# A nanobody against a cupin domain from Candidatus Kryptonia

The surface covered by this nanobody was built from strands rich in aromatic side chains, with a histidine-bearing loop and a charged helix nearby. It belonged to the target, a cupin domain-containing protein from Candidatus Kryptonia. All structures here were modeled, so every effect on binding is a prediction and not a measurement.

Target sequence: MKLTRWDKSYKPDVEELKNILRSEGMTPYIWMDEPGTYYGNHSHAFDEVRWVVSGKMRYGVNNEEFVLGPGDRLDLPAGTIHWARVEGDEPVVYLCASK

Starting nanobody: QVQLQESGGGLVQPGGSLRLSCTASESIFKKSNMGWYRQISGKERELVARILHGAPIPDYSDSVKGRFTITRDNTKNTVYLQMNSLKRGDTAVYYCNAMYKIGGEPEEIWGQGTQVTVSS

Structure prediction before any mutation:
Amino acid sequence: MKLTRWDKSYKPDVEELKNILRSEGMTPYIWMDEPGTYYGNHSHAFDEVRWVVSGKMRYGVNNEEFVLGPGDRLDLPAGTIHWARVEGDEPVVYLCASK
Amino acid sequence: QVQLQESGGGLVQPGGSLRLSCTASESIFKKSNMGWYRQISGKERELVARILHGAPIPDYSDSVKGRFTITRDNTKNTVYLQMNSLKRGDTAVYYCNAMYKIGGEPEEIWGQGTQVTVSS
Repeated sequence: MKLTRWDKSYKPDVEELKNILRSEGMTPYIWMDEPGTYYGNHSHAFDEVRWVVSGKMRYGVNNEEFVLGPGDRLDLPAGTIHWARVEGDEPVVYLCASK
Repeated sequence: QVQLQESGGGLVQPGGSLRLSCTASESIFKKSNMGWYRQISGKERELVARILHGAPIPDYSDSVKGRFTITRDNTKNTVYLQMNSLKRGDTAVYYCNAMYKIGGEPEEIWGQGTQVTVSS
């Protein structure tokens, strides 16, 4: 897995992030989850990318936990077991892509 | 089983207008990004317009931006595509799409398609 933290002083722009993912050969879609949303341990048959636009999402991977905030990107290889939960009381908006 | 009910296709002259409608069950509609794709003869199905569940944030393909408008009516569980300034190149089968997640995996439901023909 690869975790890339947002290192810019401005907020992530969804169209900019979509264009980056498209340039990497992916077809992104936007998703929103409400507070309290939880995806229990699962894996995907394809490589997956999650890129947060706003809000926060907590992930558990390989017995580690971390929180993605605005601009943070998570790349998960196929077969990586993980769970995800909305962090805090605000919705999370993020881009989803697979390869 | 039919889970998305599409209507509003037909024959129209260039420069004309049509309005497509797609109705879903309340449970599918509430949890789904609703949208329209089209298949132009001889091409792959392409996104036309999509609107996020939970917020009125539309996403348009460049080819229809400024001419087409997607809206959702949560009281009728219906998404609409208003198609203005239609061109012959808009001739396609238009499919309603609902995309939602189960266990973190995207699931998609497709309508049966409605033909839009732009011809003089």

Residues are numbered sequentially along each chain, without an antibody numbering scheme. Every mutation was in the binder, and each design was built on and compared with the best design so far, initially the starting nanobody.

## The edges of the interface

The first design changed Gly54 to Tyr in CDR2, and Tyr100 to Leu and Gly103 to Ser in CDR3. The old residues only grazed the target: Gly54 at Met32, Tyr100 at Trp31, and Gly103 at Tyr39 and His42. Computed binding went down, and no reliable complex emerged. Glycine permits backbone shapes that other residues resist, so a loop may have been strained, but no single mutation could be blamed.

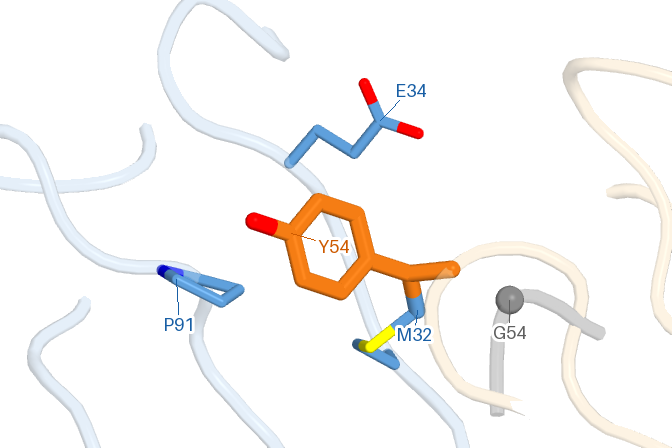
Gly54 to Tyr near target Met32, Glu34 and Pro91, with the old side chain gray, the new one orange and target residues blue. Throughout, dashed lines are the polar contacts of just the one model drawn; the text counts only contacts that most of the models share.

Tyr100 to Phe removed the hydroxyl from a ring at the fringe of the target's Trp31. Computed binding held steady. Phenylalanine made the same faint contact, suggesting that the hydroxyl contributed little.

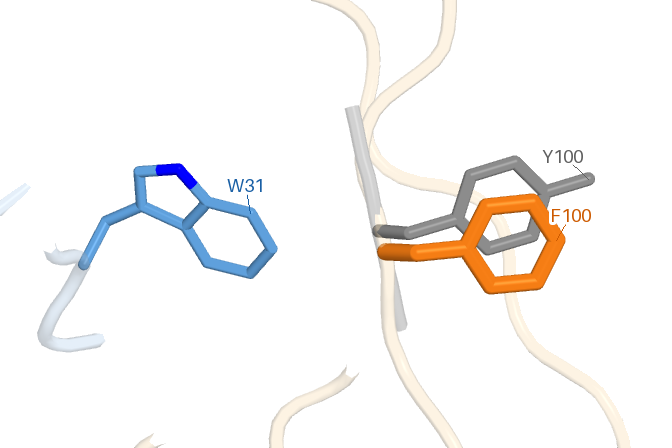
Tyr100 to Phe beside target Trp31.

Next came Gly103 to Ala and Pro106 to Ala. The glycine had brushed the target's Tyr39 and His42, and the proline its Tyr29. The pair was expected to leave affinity about the same. Ala106 settled against Tyr29 while Ala103 stayed peripheral, so the loop seemed to tolerate these small side chains. None of the mutations up to this point was kept.

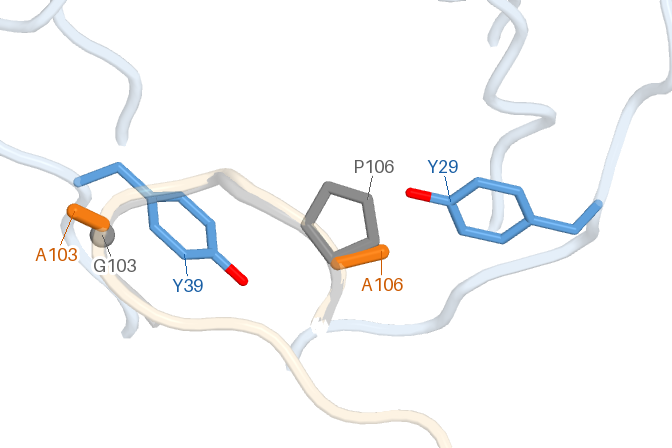
Gly103 to Ala and Pro106 to Ala, with target Tyr29 and Tyr39.

## Along the strand from Ile30 to Met32

Leu52 to Phe was combined with Gly104 to Ala. Leu52 had rested on the target's Ile30, Trp31 and Met32, while Gly104 lay loosely near its Tyr39, His42, His44 and Arg50. Computed binding fell, the placement of the binder became uncertain, and the design was dropped. Both mutations added bulk, and either might have crowded the interface.

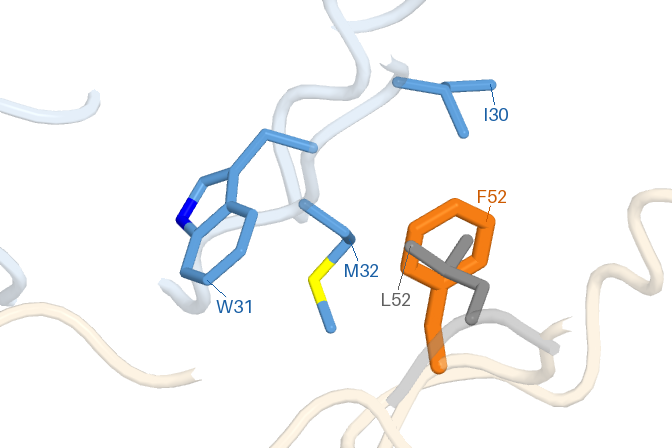
Leu52 to Phe against target Ile30, Trp31 and Met32.

Leu52 to Val shortened the side chain lying on those same strand residues. This was expected to enhance affinity, and it became the best design so far. Valine kept the target's Ile30 and Met32 but gave up Trp31, and the binder's Ile57 now packed against the target's Val93. A smaller hydrophobic residue probably let CDR2 sit more snugly.

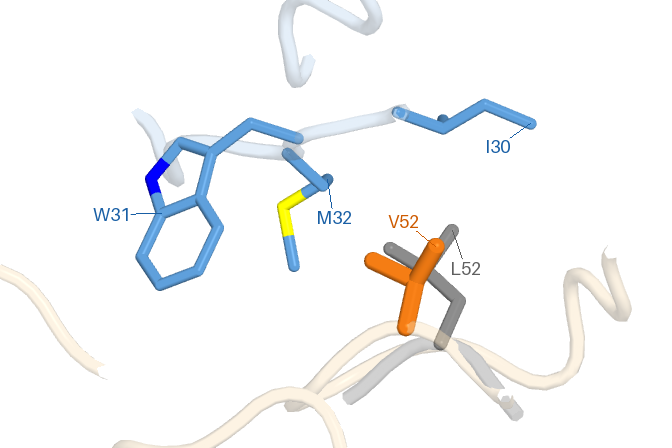
Leu52 to Val against target Ile30, Trp31 and Met32.

With Val52 in place, a design changed Gly54 to Trp and Asp59 to Trp. Gly54 had skimmed the target's Met32. Asp59 had touched its Ile30 and formed a salt bridge with Lys18 on the helix, despite the like charge of nearby Glu15. Computed binding dropped steeply, leaving no dependable pose, and the design was discarded. The lost charge pair or the bulk of either tryptophan could have been responsible.

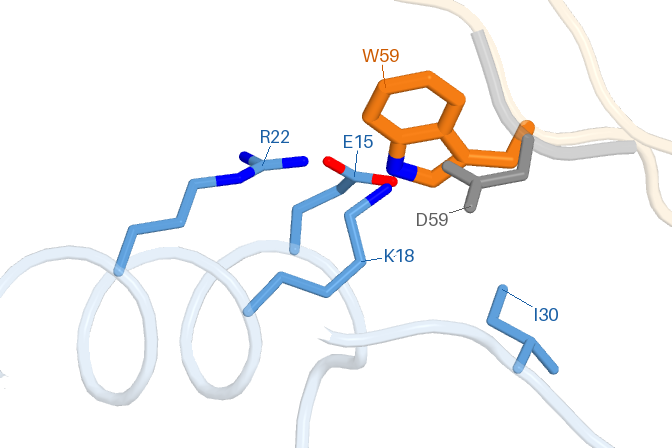
Asp59 to Trp, overlaid on the earlier design's pose, with target Glu15, Lys18, Arg22 and Ile30.

In CDR1, Asn33 to Phe replaced a residue that hydrogen-bonded to the backbone of the target's Ile30 and leaned on Trp31. This mutation alone was expected to reduce affinity severely and was not kept. No credible complex formed in the model. Phenylalanine cannot supply that side-chain hydrogen bond, and its ring was probably too large for a site so close to the strand.

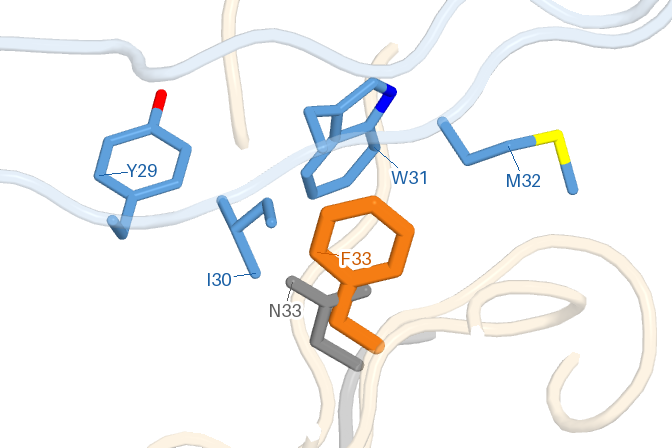
Asn33 to Phe, with target Tyr29, Ile30, Trp31 and Met32.

## The aromatic patch and the histidine loop

Another design carried Asp59 to Thr, Lys101 to Phe and Gly103 to Tyr. Asp59 had paired with the target's Lys18, Lys101 had lain across its Tyr29 and Trp31 near its Arg50, and Gly103 had grazed His42. Computed binding went far down, with no trustworthy pose, and the design was set aside. Removing a salt bridge while forcing rings into CDR3 may have outweighed any relief of repulsion from the target's arginine.

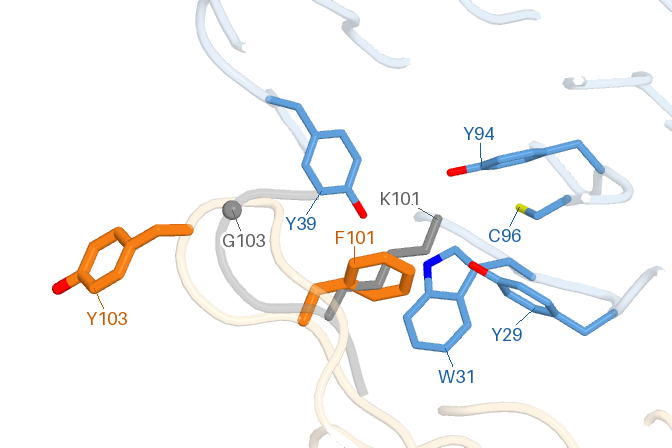
Lys101 to Phe and Gly103 to Tyr, overlaid on the earlier design's pose, with target Tyr29, Trp31, Tyr39, Tyr94 and Cys96.

His53 to Lys was paired with Glu105 to His. His53 had packed against the target's Trp31 and hydrogen-bonded to the Met32 backbone, while Glu105 had rested on His44. Computed binding went up, and both mutations were carried forward. Lys53 preserved the contacts of the histidine it replaced. His105 packed against the target's His42 and His44 and hydrogen-bonded to His44 and the Ser43 backbone. That closer fit may have helped, although the two mutations were not tested separately.

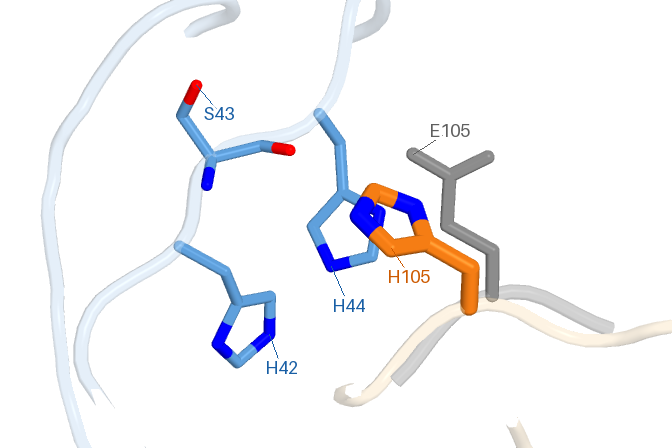
Glu105 to His beside target His42, Ser43 and His44.

The following design introduced Lys101 to Leu, Gly104 to Ile and His105 to Leu. Lys101 had packed among the target's Tyr29, Trp31 and Tyr39 and hydrogen-bonded to Tyr94. Gly104 had bordered the histidine loop that His105 engaged. A large reduction in affinity was predicted, so none was retained. The binder had no well-defined position, plausibly because these greasy side chains could not replace the hydrogen bonds, or because isoleucine did not fit.

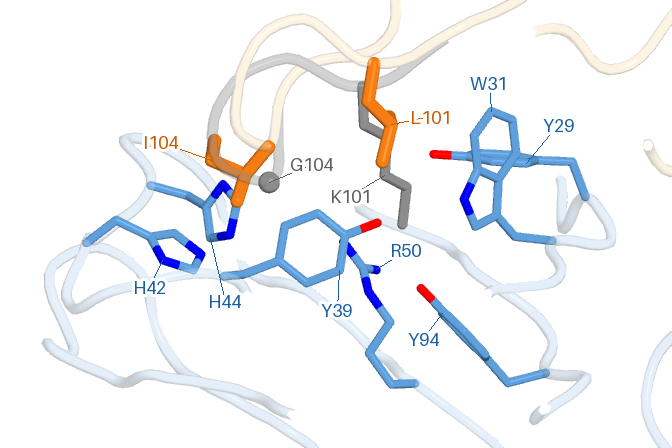
Lys101 to Leu and Gly104 to Ile, with target Tyr29, Trp31, Tyr39, His42, His44, Arg50 and Tyr94.

## Around the target's Tyr29

Arg50 to Phe, Ile57 to Met and Met99 to Glu were made together. The binder's Arg50 had touched the target's Tyr29 and hydrogen-bonded to the Pro28 backbone. Ile57 had covered Val93, and Met99 had covered Tyr29 and Trp31. Computed binding fell sharply, no convincing pose remained, and the design was dropped. Burying a carboxylate against aromatic rings is costly, making Glu99 one suspect among the three.

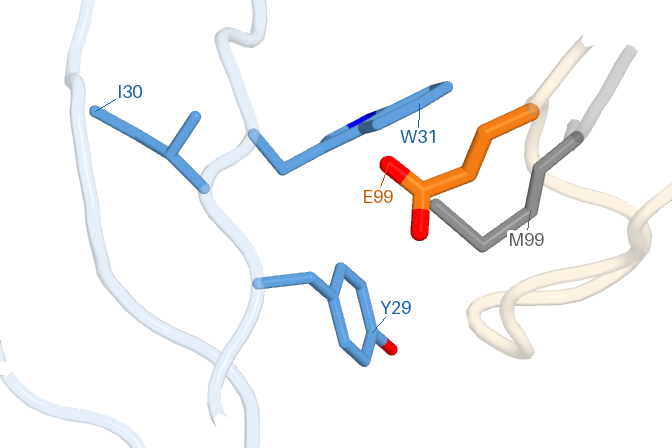
Met99 to Glu, with target Tyr29, Ile30 and Trp31.

A further design changed Asn33 to Asp, Arg50 to Lys and Met99 to His. Asn33 and Arg50 had bonded to the target's backbone at Ile30 and Pro28, respectively, beside the packing of Met99 on Tyr29 and Trp31. The combination was expected to reduce affinity greatly and was rejected. It could not be placed reliably. Aspartate resembles asparagine in shape but lacks its hydrogen-bond donor, which may have been part of the cost.

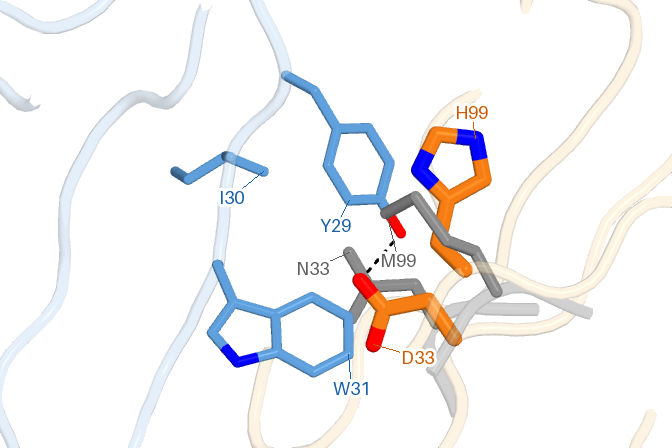
Asn33 to Asp and Met99 to His, with target Tyr29, Ile30 and Trp31.

Met99 to Leu came with Tyr100 to Phe and Glu108 to Gln. Met99 had lain on the target's Tyr29 and Trp31, Tyr100 had brushed Trp31, and Glu108 had made no lasting contact. Computed binding rose, making this the best design so far. Leu99 packed only on Tyr29, while Phe100 and Gln108 remained marginal. Pro106 gained packing on the target's Phe46, and His105 lost its bond to Ser43. CDR3 had apparently shifted. Since Phe100 had been neutral earlier, the other mutations were likelier contributors, but neither was isolated.

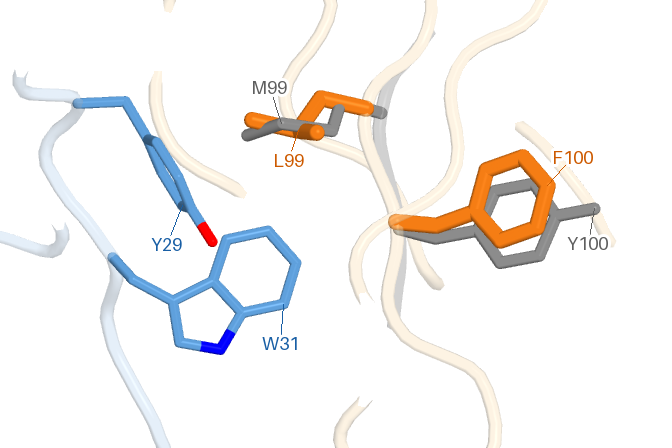
Met99 to Leu and Tyr100 to Phe, with target Tyr29 and Trp31.

Pro106 to Ala was then tried alone, removing the ring that rested on the target's Phe46. Computed binding scarcely moved, and proline stayed. Ala106 only grazed Tyr29, but Leu99 now reached Trp31, perhaps compensating for the lost contact.

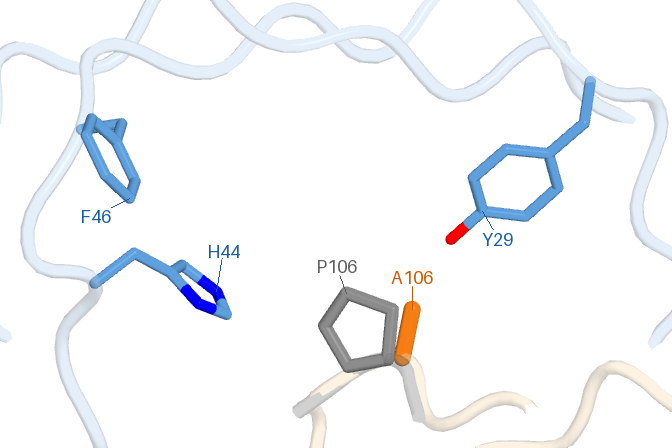
Pro106 to Ala, with target Tyr29, His44 and Phe46.

Arg50 to Gly and Leu99 to Phe altered two neighbors of the target's Tyr29, which the arginine now touched lightly and the leucine firmly. Computed binding went down, and neither was kept. Phe99 packed on both Tyr29 and Trp31, but Gly50 made no stable contact. The binder's Asp59 also left Ile30, and its framework Lys65 lost a salt bridge to the target's Glu15. Losses toward the helix may have outweighed the added aromatic packing.

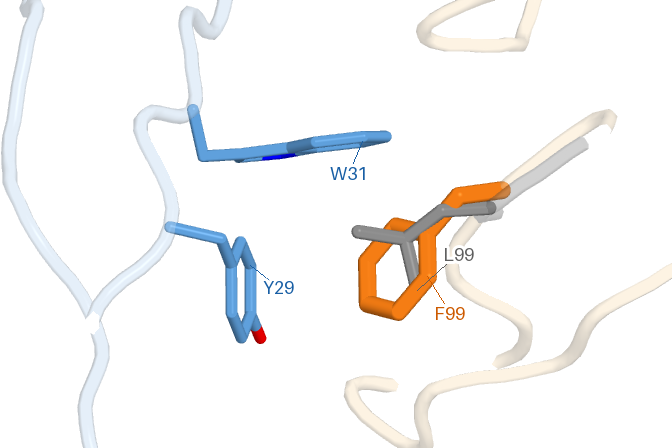
Leu99 to Phe beside target Tyr29 and Trp31.

Arg50 to Lys retained the positive charge of the binder residue that skimmed the target's Tyr29. The swap was expected to reduce affinity, so arginine remained. Lysine had no lasting contact with the target. So small a contact change hardly explained the result, and arginine may also have supported the binder's own structure.

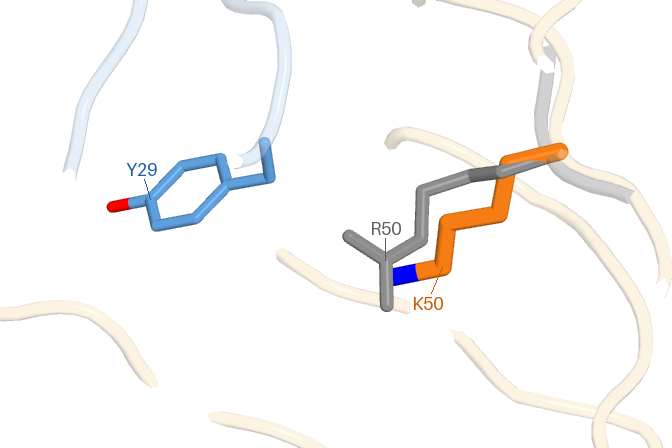
Binder Arg50 to Lys near target Tyr29.

Leu99 to Glu, Phe100 to Ile and Lys101 to Arg rewrote a stretch of CDR3. These residues had respectively packed on the target's Tyr29, grazed Trp31, and lain among the aromatic rings while bonding to Tyr94. Computed binding plunged, no reliable pose was found, and the design was discarded. Glutamate may again have been unwelcome against Tyr29, or arginine too broad for the lysine's site.

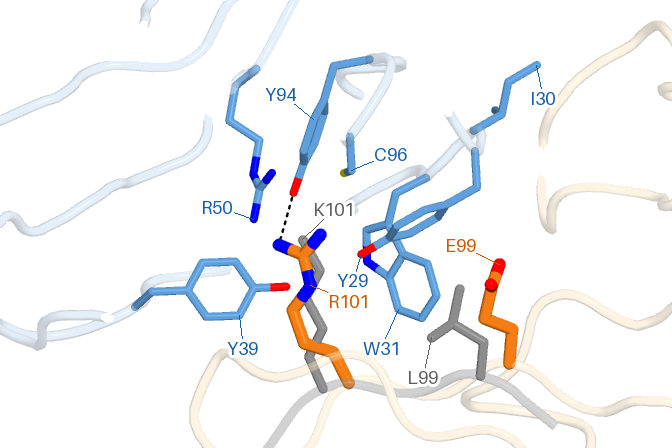
Lys101 to Arg and Leu99 to Glu, with target Tyr29, Ile30, Trp31, Tyr39, Arg50, Tyr94 and Cys96.

Lys53 to Arg was combined with Lys101 to Met and His105 to Glu. Lys53 had engaged the target's Trp31 and Met32 backbone, Lys101 its aromatic patch and Tyr94, and His105, by now only loosely, its histidine loop. The set was expected to reduce affinity and was not adopted. Arg53 kept the old contacts and added a salt bridge to the target's Asp33, and Glu105 hydrogen-bonded to His44. Met101, however, lost Tyr39 and the Tyr94 hydrogen bond, which may have mattered more than those gains.

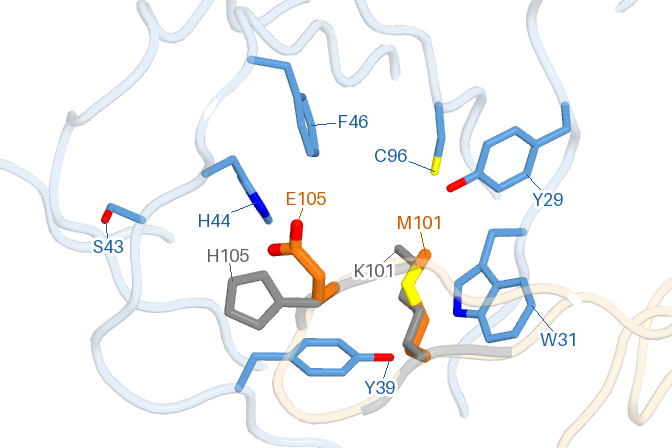
Lys101 to Met and His105 to Glu, with target Tyr29, Trp31, Tyr39, Ser43, His44, Phe46 and Cys96.

## What the predictions favor on this surface

The best design overall carried Leu52 to Val, His53 to Lys, Met99 to Leu, Tyr100 to Phe, Glu105 to His and Glu108 to Gln. Its computed binding was far above that of the starting nanobody, and its interface was modeled with confidence.

Final nanobody: QVQLQESGGGLVQPGGSLRLSCTASESIFKKSNMGWYRQISGKERELVARIVKGAPIPDYSDSVKGRFTITRDNTKNTVYLQMNSLKRGDTAVYYCNALFKIGGHPEQIWGQGTQVTVSS

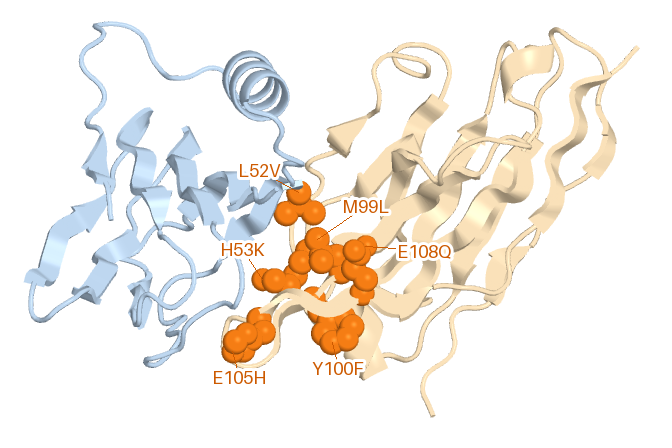
The final complex, with the target pale blue, the binder pale orange and side chains that differ from the start shown as orange spheres.

The predictions favored a binder centered on the target's stretch from Tyr29 to Met32. Asn33 and Lys53 supplied hydrogen bonds to its backbone, while moderately sized hydrophobic residues did the packing: Val52 on Ile30 and Met32, Leu99 on Tyr29, and Ile57 on neighboring Val93. Lys101 appeared to suit the aromatic patch by offering a long carbon chain with a tip that bonded to Tyr94. At the helix, Asp59 and Lys65 complemented the target's Lys18 and Glu15. The binder's position 50 preferred arginine, whereas position 100 accepted Tyr or Phe and position 106 accepted Pro or Ala.

The clearest thing to avoid was a bulky ring in place of Asn33. Predictions also disfavored designs that enlarged Gly54 or Gly104, put glutamate at position 99, or replaced Asp59 or Lys101, though those mutations were only ever tried in combination with others.